Client: The target is the hydrogenase maturation factor HypA: MHEYSIVASLIDLCEKEAKKHDAKAIKRLEIRVGRLSGIEIHFLEQCFDTFKEETICHDATLVVELCEVVLLCTSCHEQSVVSENHFICPKCHSEDVSMIGGQELHVKSIEIIEDVR

The starting nanobody, numbered sequentially along its chain, is: QLQLVESGGGLVQPGGSLRLSCEASGSTSSILLSAWYRQAPGKQRELVAWITSTGRTWYADSVKGRFTISRDNAKNTVYLQMNSLRPEDTAIYYCAALTIRNGIFVSHWGKGTPVTVSS

Co-folded model of the target and the binder:
């Protein structure tokens, strides 16, 4: 999945939401992106700034929340933020861990500017 | 569930044309974007073209002016019309769709259809 396709899909979603709510414009779009999603956030932001022109998003701000890698240890039941692909619980050193954060690609919010009626 | 099935690939001479089809079934109303990717032997998969549910299109520079993406909503089918084919267009072509559900993006892929351009 390329950043171009993600951005195009975000703008498509915003166009649908704007029509549904009779919005004048999109003010702000907030997304959550995991550290291990494979998405280059800097490039994603550049793609958005390029593709938003002449769309409902032309004046919109894209806000990206980076989500850290979070492990759930199935031995001690603790959750831990880790900085790399070290799949060992840092608290009890068990290898019985599940990744529960770090691969997100979610739309958190779309903020619109409604037309005066 | 969303399923994607490609067809229309084959062997063609340089300068020839092919039309690829991608038929979607299942939760087709959730599709935000449909795309064609291709992967040549020993190379990374590359994005060729996309079309959004609202009709916006995009093309890679290497195919611009030669390829056309289109959609027939009645048939839930996306097409890639490939004209003026060159040997460097030889690849496995994949249909892909990007859907959103409860704020979460999900990608879907077909199995691919091979295209060979050679004399």
């Amino acid at each position: 999945m390329h950043e171009y396709s993600i951005v195009a899909s975000l703008i498509d979603l915003c166009e649908k939401e704007a029509k549904k709510h009779d919005a004048k414009a999109i003010k702000r779009l907030e997304i959550r992106v995991g550290r291990l999603s494979g998405i280059e956030i800097h490039f994603l932001e550049q793609c958005f700034d390029t593709f938003k022109e002449e769309t409902i998003c032309h004046d919109a701000t894209l806000v990206v929340e980076l989500c850290e890698v979070v492990l759930l240890c199935t031995s001690c039941h603790e959750q831990s933020v880790v900085s790399e692909n070290h799949f060992i619980c840092p608290k009890c050193h068990s290898e019985d861990v599940s990744m529960i954060g770090g691969q997100e690609l979610h739309v958190k919010s779309i903020e619109i500017i409604e037309d005066v009626r | 569930q969303l399923q994607l099935v490609e067809s229309g690939g084959g062997l063609v001479q340089p300068g020839g044309s092919l039309r690829l089809s991608c038929e979607a079934s299942g939760s087709t109303s959730s599709i935000l974007l449909s795309a064609w990717y291709r992967q040549a032997p020993g190379k990374q998969r590359e994005l060729v073209a996309w079309i959004t549910s609202t009709g916006r299109t995009w093309y890679a520079d290497s195919v611009k002016g030669r390829f056309t993406i289109s959609r027939d909503n009645a048939k839930n089918t996306v097409y890639l019309q490939m004209n003026s084919l060159r040997p460097e267009d030889t690849a496995i072509y994949y249909c892909a769709a990007l859907t959103i559900r409860n704020g979460i993006f999900v990608s879907h892929w077909g199995k691919g259809t091979p295209v060979t351009v050679s004399s």

Consultant: All structures and binding effects here are predictions from modelled interfaces, not measurements.

Client: If the T54K and I104H mutant were made, would it lose grip on the target?

Consultant: Yes, its predicted grip loosens greatly. Binder T54 hydrogen-bonds to target D12 and E15, while binder I104 rests against target H106. The mutant has no reliable modelled placement, so neither replacement can be singled out. The starting sequence remains the working design.

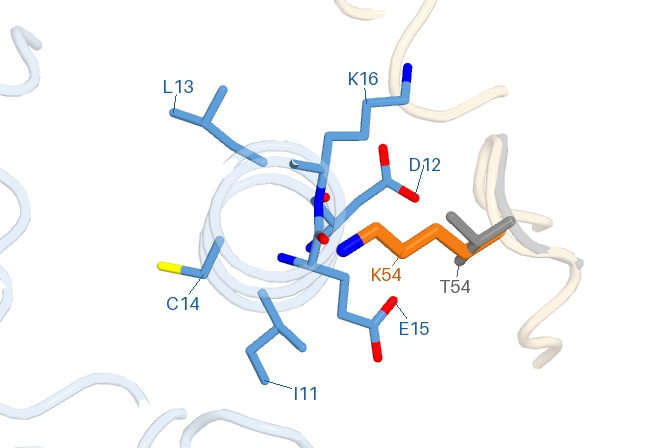
T54K laid onto the earlier pose near target D12 and E15, with the old side chain gray, the new one orange and target residues blue. Here and below, any dashes link polar atoms that lie close in one sampled model; the description keeps to bonds found in a majority of the models.

Client: Good or bad for binding: F105Y?

Consultant: Very bad, by prediction. Binder F105 lies against target L10, L105 and V107 and pairs backbones with target L105. Tyrosine keeps all that and adds a hydrogen bond to target S9. The contacts don't explain the loss, though this largely nonpolar site may accommodate a hydroxyl poorly.

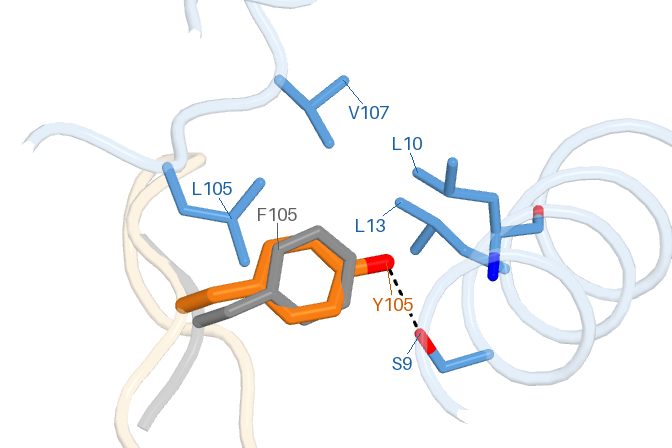
F105Y among target S9, L10, L105 and V107.

Client: Does binding survive L98I and G103L intact?

Consultant: Yes, and it is predicted to improve. In the binder's CDR3 loop, I98 retains contact with target M1 and S9 and adds S5. Binder L103 keeps glycine's backbone bond to target V107 and also leans against that residue, which binder I100 stops touching. Either replacement may improve the fit, and both enter the working design.

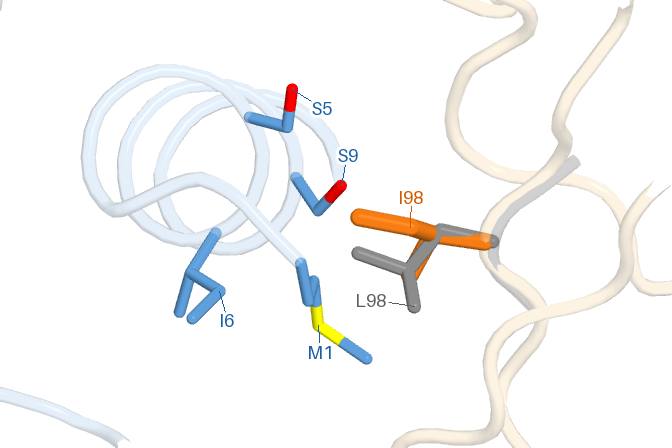
L98I beside target M1, S5, I6 and S9.

Client: Does S53R weaken or strengthen binding to the target?

Consultant: It sharply weakens predicted binding. S53, in the binder's CDR2 loop, hydrogen-bonds to target D12 through both backbone and side chain. Arginine might seem to suit an aspartate, yet no convincing complex emerges. It is probably too long for such close quarters.

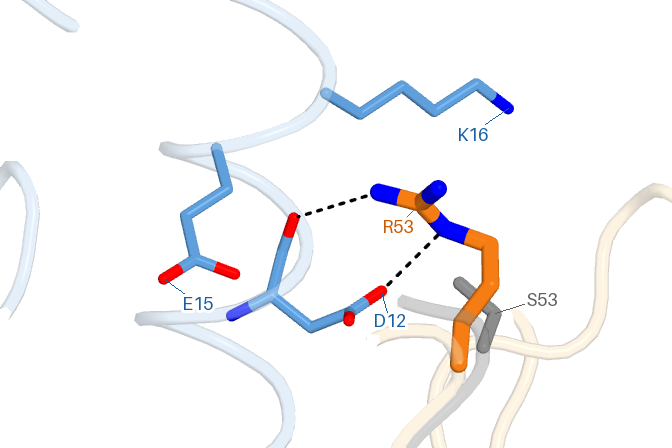
S53R near target D12, E15 and K16.

Client: What is the expected binding outcome of S107T?

Consultant: Probably improved binding. Binder S107 only grazes target M1, whereas threonine nestles against target H2 and hydrogen-bonds to it. Binder Y37 also gains a hydrogen bond to that histidine, and binder I98 reaches target I6. The extra methyl may help orient the hydroxyl. S107T joins the working design.

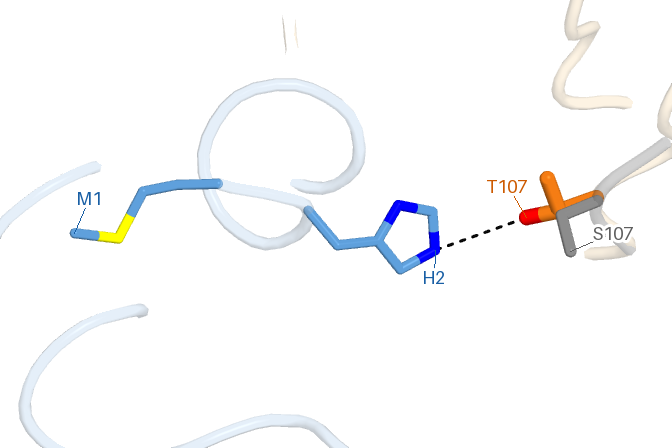
S107T beside target M1 and H2.

Client: If we make S53M, do we lose affinity?

Consultant: Yes, predicted affinity falls steeply. In the working design, the serine hydrogen-bonds to target D12 and K16. Methionine merely brushes D12, and binder T54 loses its bond to target E15. A long side chain without a hydroxyl appears to unsettle this polar network.

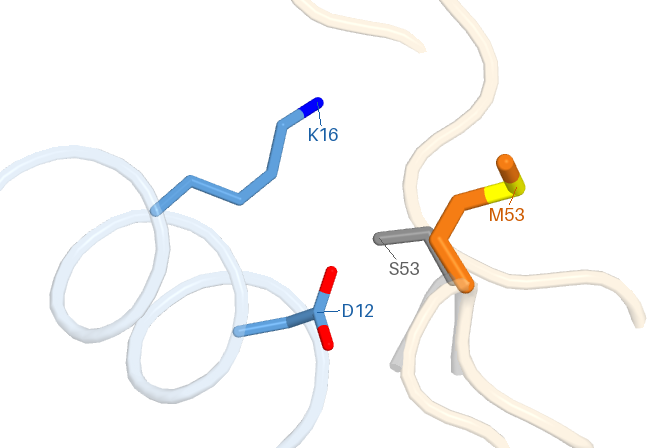
S53M facing target D12 and K16.

Client: Would a mutant with I104Q and F105Y lose its grip?

Consultant: Yes, its modelled grip is far looser. Binder Q104 adds hydrogen bonds to target H106 and the backbone of target Q103 and L105, while binder Y105 bonds to the backbone of target S9. However, binder L32 and I100 lose target L13, and binder L103 no longer leans on target V107. The new bonds seem not to repay the lost nonpolar contact. F105Y is already unfavorable alone, so the part I104Q plays is unclear.

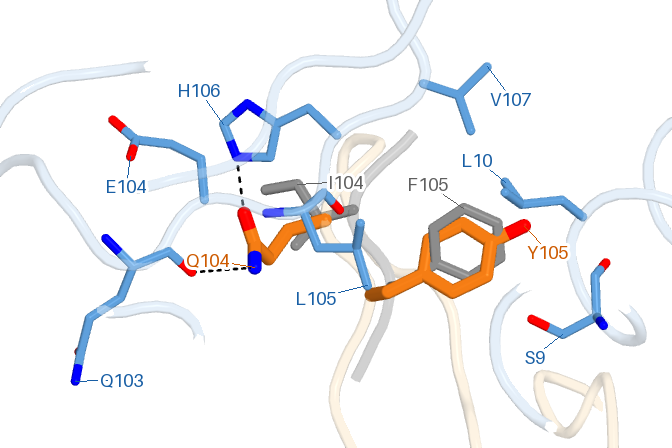
I104Q and F105Y near target S9, Q103, L105 and H106.

Client: Are R56K and W58Y together good or bad for binding?

Consultant: Bad, the prediction says. Binder K56 preserves the salt bridge to target E15 but gives up arginine's contact with target T55. Binder Y58 still meets target Y4 and F51, with a smaller ring. Binder W50 gains target S5, while binder T54 loses its bond to target E15. Reduced coverage at either replaced position could be responsible.

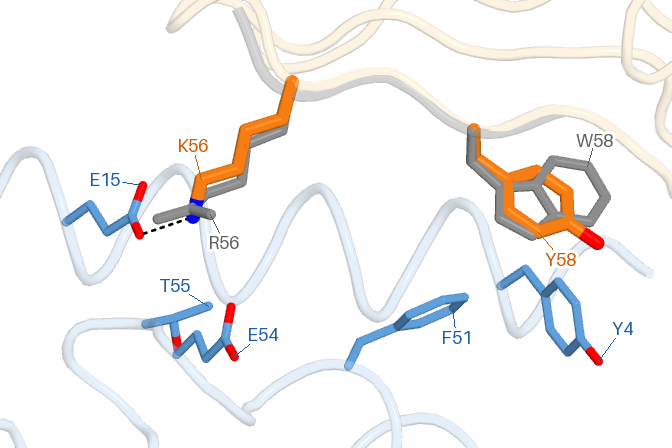
R56K and W58Y with target Y4, E15, F51 and T55.

Client: Does binding come through T52I and S53F intact?

Consultant: No, it is expected to weaken severely. Binder T52 sits against target D12, and binder S53 bonds to target D12 and K16. No dependable arrangement emerges for the mutant. Larger, greasy side chains plausibly suit this charged stretch of helix poorly.

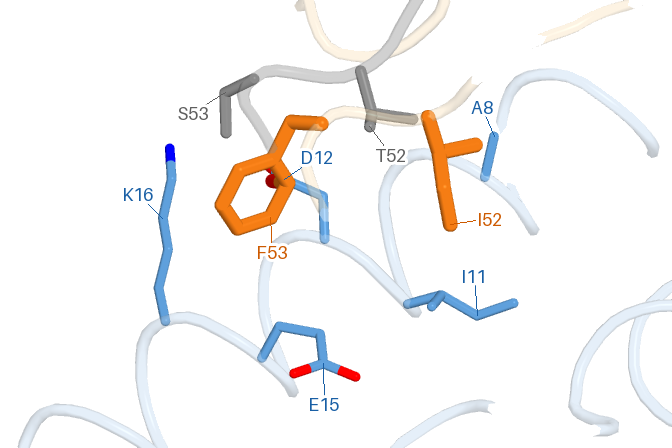
T52I and S53F near target A8, D12 and K16.

Client: Does I104L weaken or strengthen binding?

Consultant: It weakens computed binding. Both side chains lie against target H106, so the contacts offer no explanation. Isoleucine, branched close to the backbone, may better support an extended CDR3 alongside the target's strand.

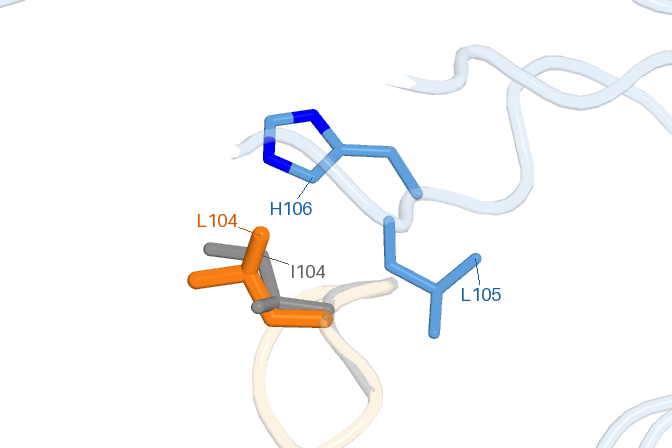
I104L beside target L105 and H106.

Client: What should we expect from S53P with W58V?

Consultant: Probably much diminished binding. Proline lacks the hydroxyl and backbone NH that binder S53 offers target D12, and valine lacks the broad ring that binder W58 lays against target Y4 and F51. Either loss could matter, but the mutant cannot be placed with confidence.

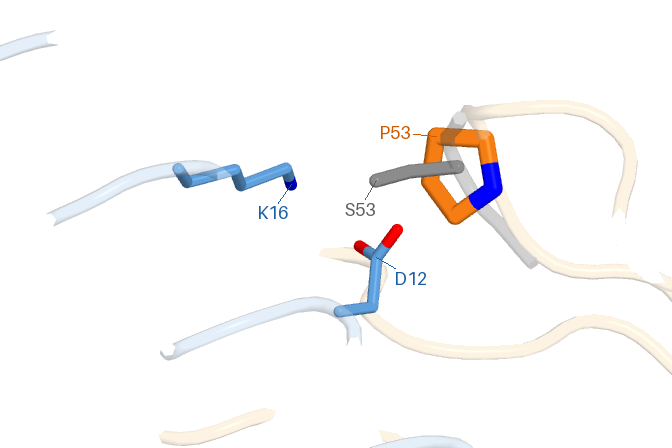
S53P near target D12 and K16.

Client: If we make T52A and F105E, do we lose affinity?

Consultant: Yes, predicted affinity drops a long way. Alanine trims the binder side chain next to target D12, and glutamate would bring a charge to target L10, L105 and V107. Burying charge is usually costly, but without a trustworthy pose the cause stays uncertain.

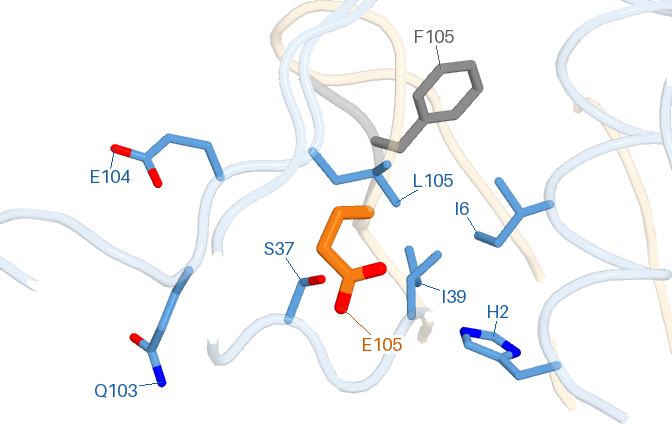
F105E laid onto the earlier pose, with target H2, I6, E104 and L105.

Client: Would the F105L mutant lose grip on the target?

Consultant: No, its predicted grip tightens. Leucine keeps contact with target L10 and L105, and the backbone bond to the latter, while giving up target S9 and V107. Shedding contacts doesn't itself explain a gain, but a smaller nonpolar side chain may sit more comfortably here. The working design takes on F105L.

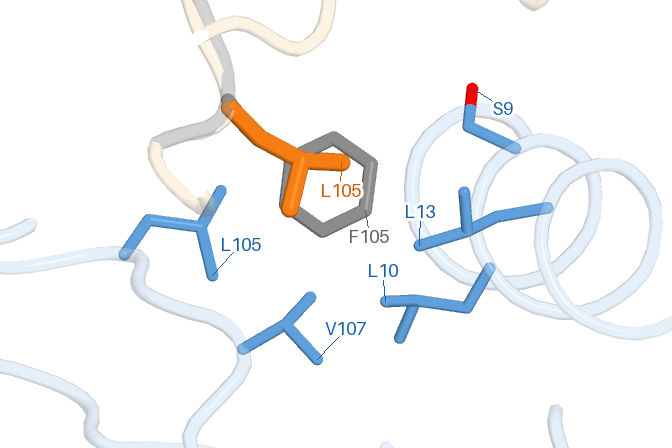
F105L among target S9, L10, L105 and V107.

Client: Good or bad for binding: T52K with T107N?

Consultant: Very bad, as modelled. In the working design, binder T52 touches and hydrogen-bonds to target D12, and binder T107 does the same with target H2. The mutant yields no credible complex, and this pair alone cannot show which site suffers.

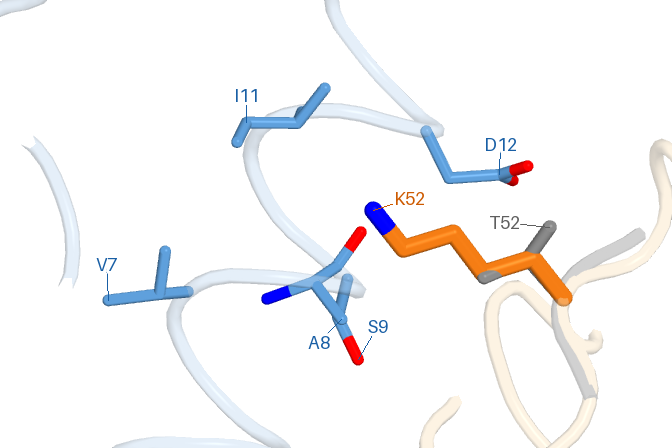
T52K laid onto the earlier pose near target A8, I11 and D12.

Client: Does binding survive S53V intact?

Consultant: No, it is predicted to weaken. Valine only skims target D12 and K16, without serine's hydrogen bonds to D12. Binder T54 settles against D12 but loses its bond to target E15, and binder R56 leaves target T55. Even a compact replacement falls short, suggesting that the hydroxyl matters.

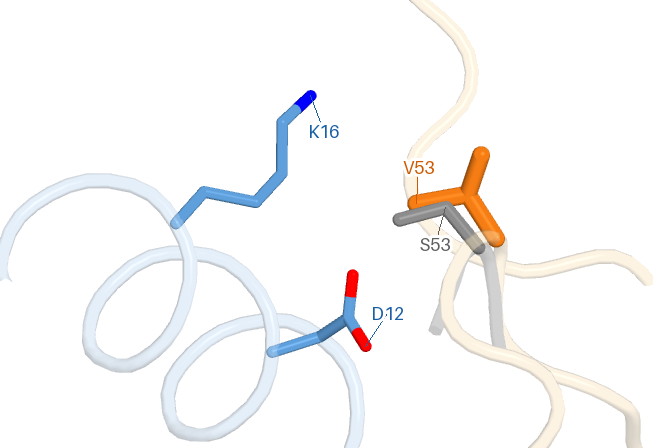
S53V facing target D12 and K16.

Client: Do T52S and W58Y weaken or strengthen binding?

Consultant: They weaken predicted binding. Binder S52 keeps the contacts with target D12, and binder Y58 those with target Y4 and F51, though binder L33 loses target S5. Both mutants containing W58Y fare worse, which hints at a preference for tryptophan, but neither isolates it.

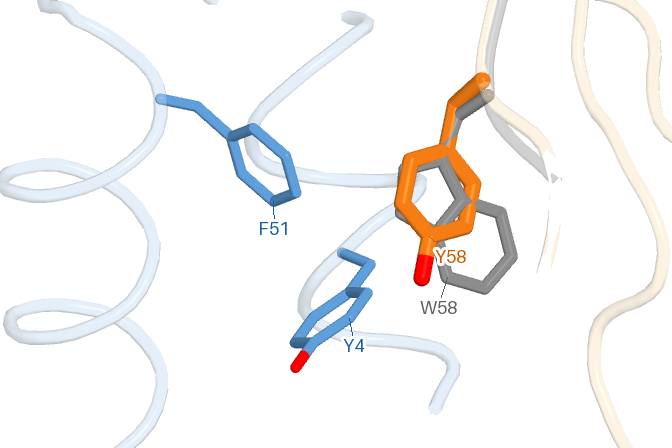
W58Y against target Y4 and F51.

Client: What is the expected outcome of T52K alone?

Consultant: Probably greatly diminished binding. Threonine fits against target D12 and hydrogen-bonds to it, while the lysine mutant finds no reliable placement. Length seems to outweigh complementary charge. This replacement could account for the loss seen alongside T107N, whose own effect remains unknown.

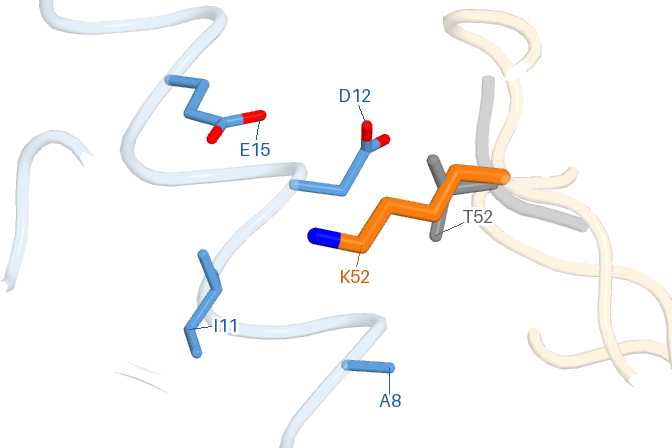
T52K near target A8, I11, D12 and E15.

Client: Which design comes out best overall?

Consultant: The one carrying L98I, G103L, F105L and S107T, which has a confidently modelled interface and is predicted to bind far better than the start: QLQLVESGGGLVQPGGSLRLSCEASGSTSSILLSAWYRQAPGKQRELVAWITSTGRTWYADSVKGRFTISRDNAKNTVYLQMNSLRPEDTAIYYCAAITIRNLILVTHWGKGTPVTVSS

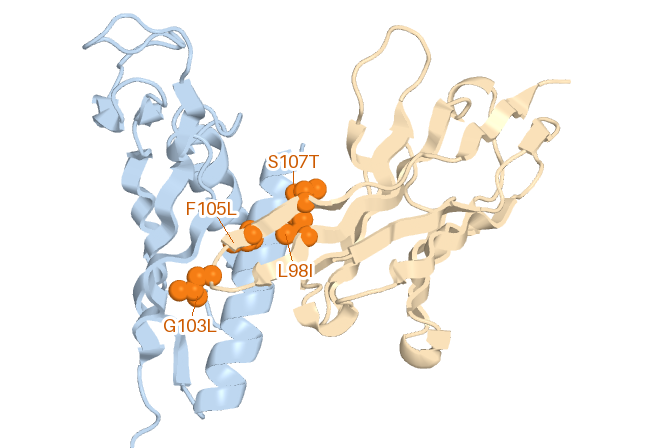
The whole final complex, with the target pale blue, the binder pale orange and the side chains that differ from the start as orange spheres.

Client: So what does this target want from a binder?

Consultant: At target D12 and E15, the predictions favor short hydroxyl side chains, as in binder T52, S53 and T54, with binder R56 supplying a salt bridge. Nearby, binder W50 and W58 cover target F51 with broad rings, and binder L32 and L33 line the target's helix. Binder Y37 and T107 hydrogen-bond to target H2, with threonine preferred over serine at 107.

In CDR3, they favor branched, nonpolar side chains: binder I98 and I100 against the helix, and L103, I104 and L105 along the strand, where backbone bonds reach target L105 and V107.

They argue against long or greasy replacements at binder 52 and 53, including positively charged ones facing target D12, and against tyrosine at 105 and leucine at 104. Charge at 105 and a smaller side chain at 58 also look unfavorable, though that evidence comes only from paired replacements. Extra hydrogen bonds alone do not ensure better predicted binding.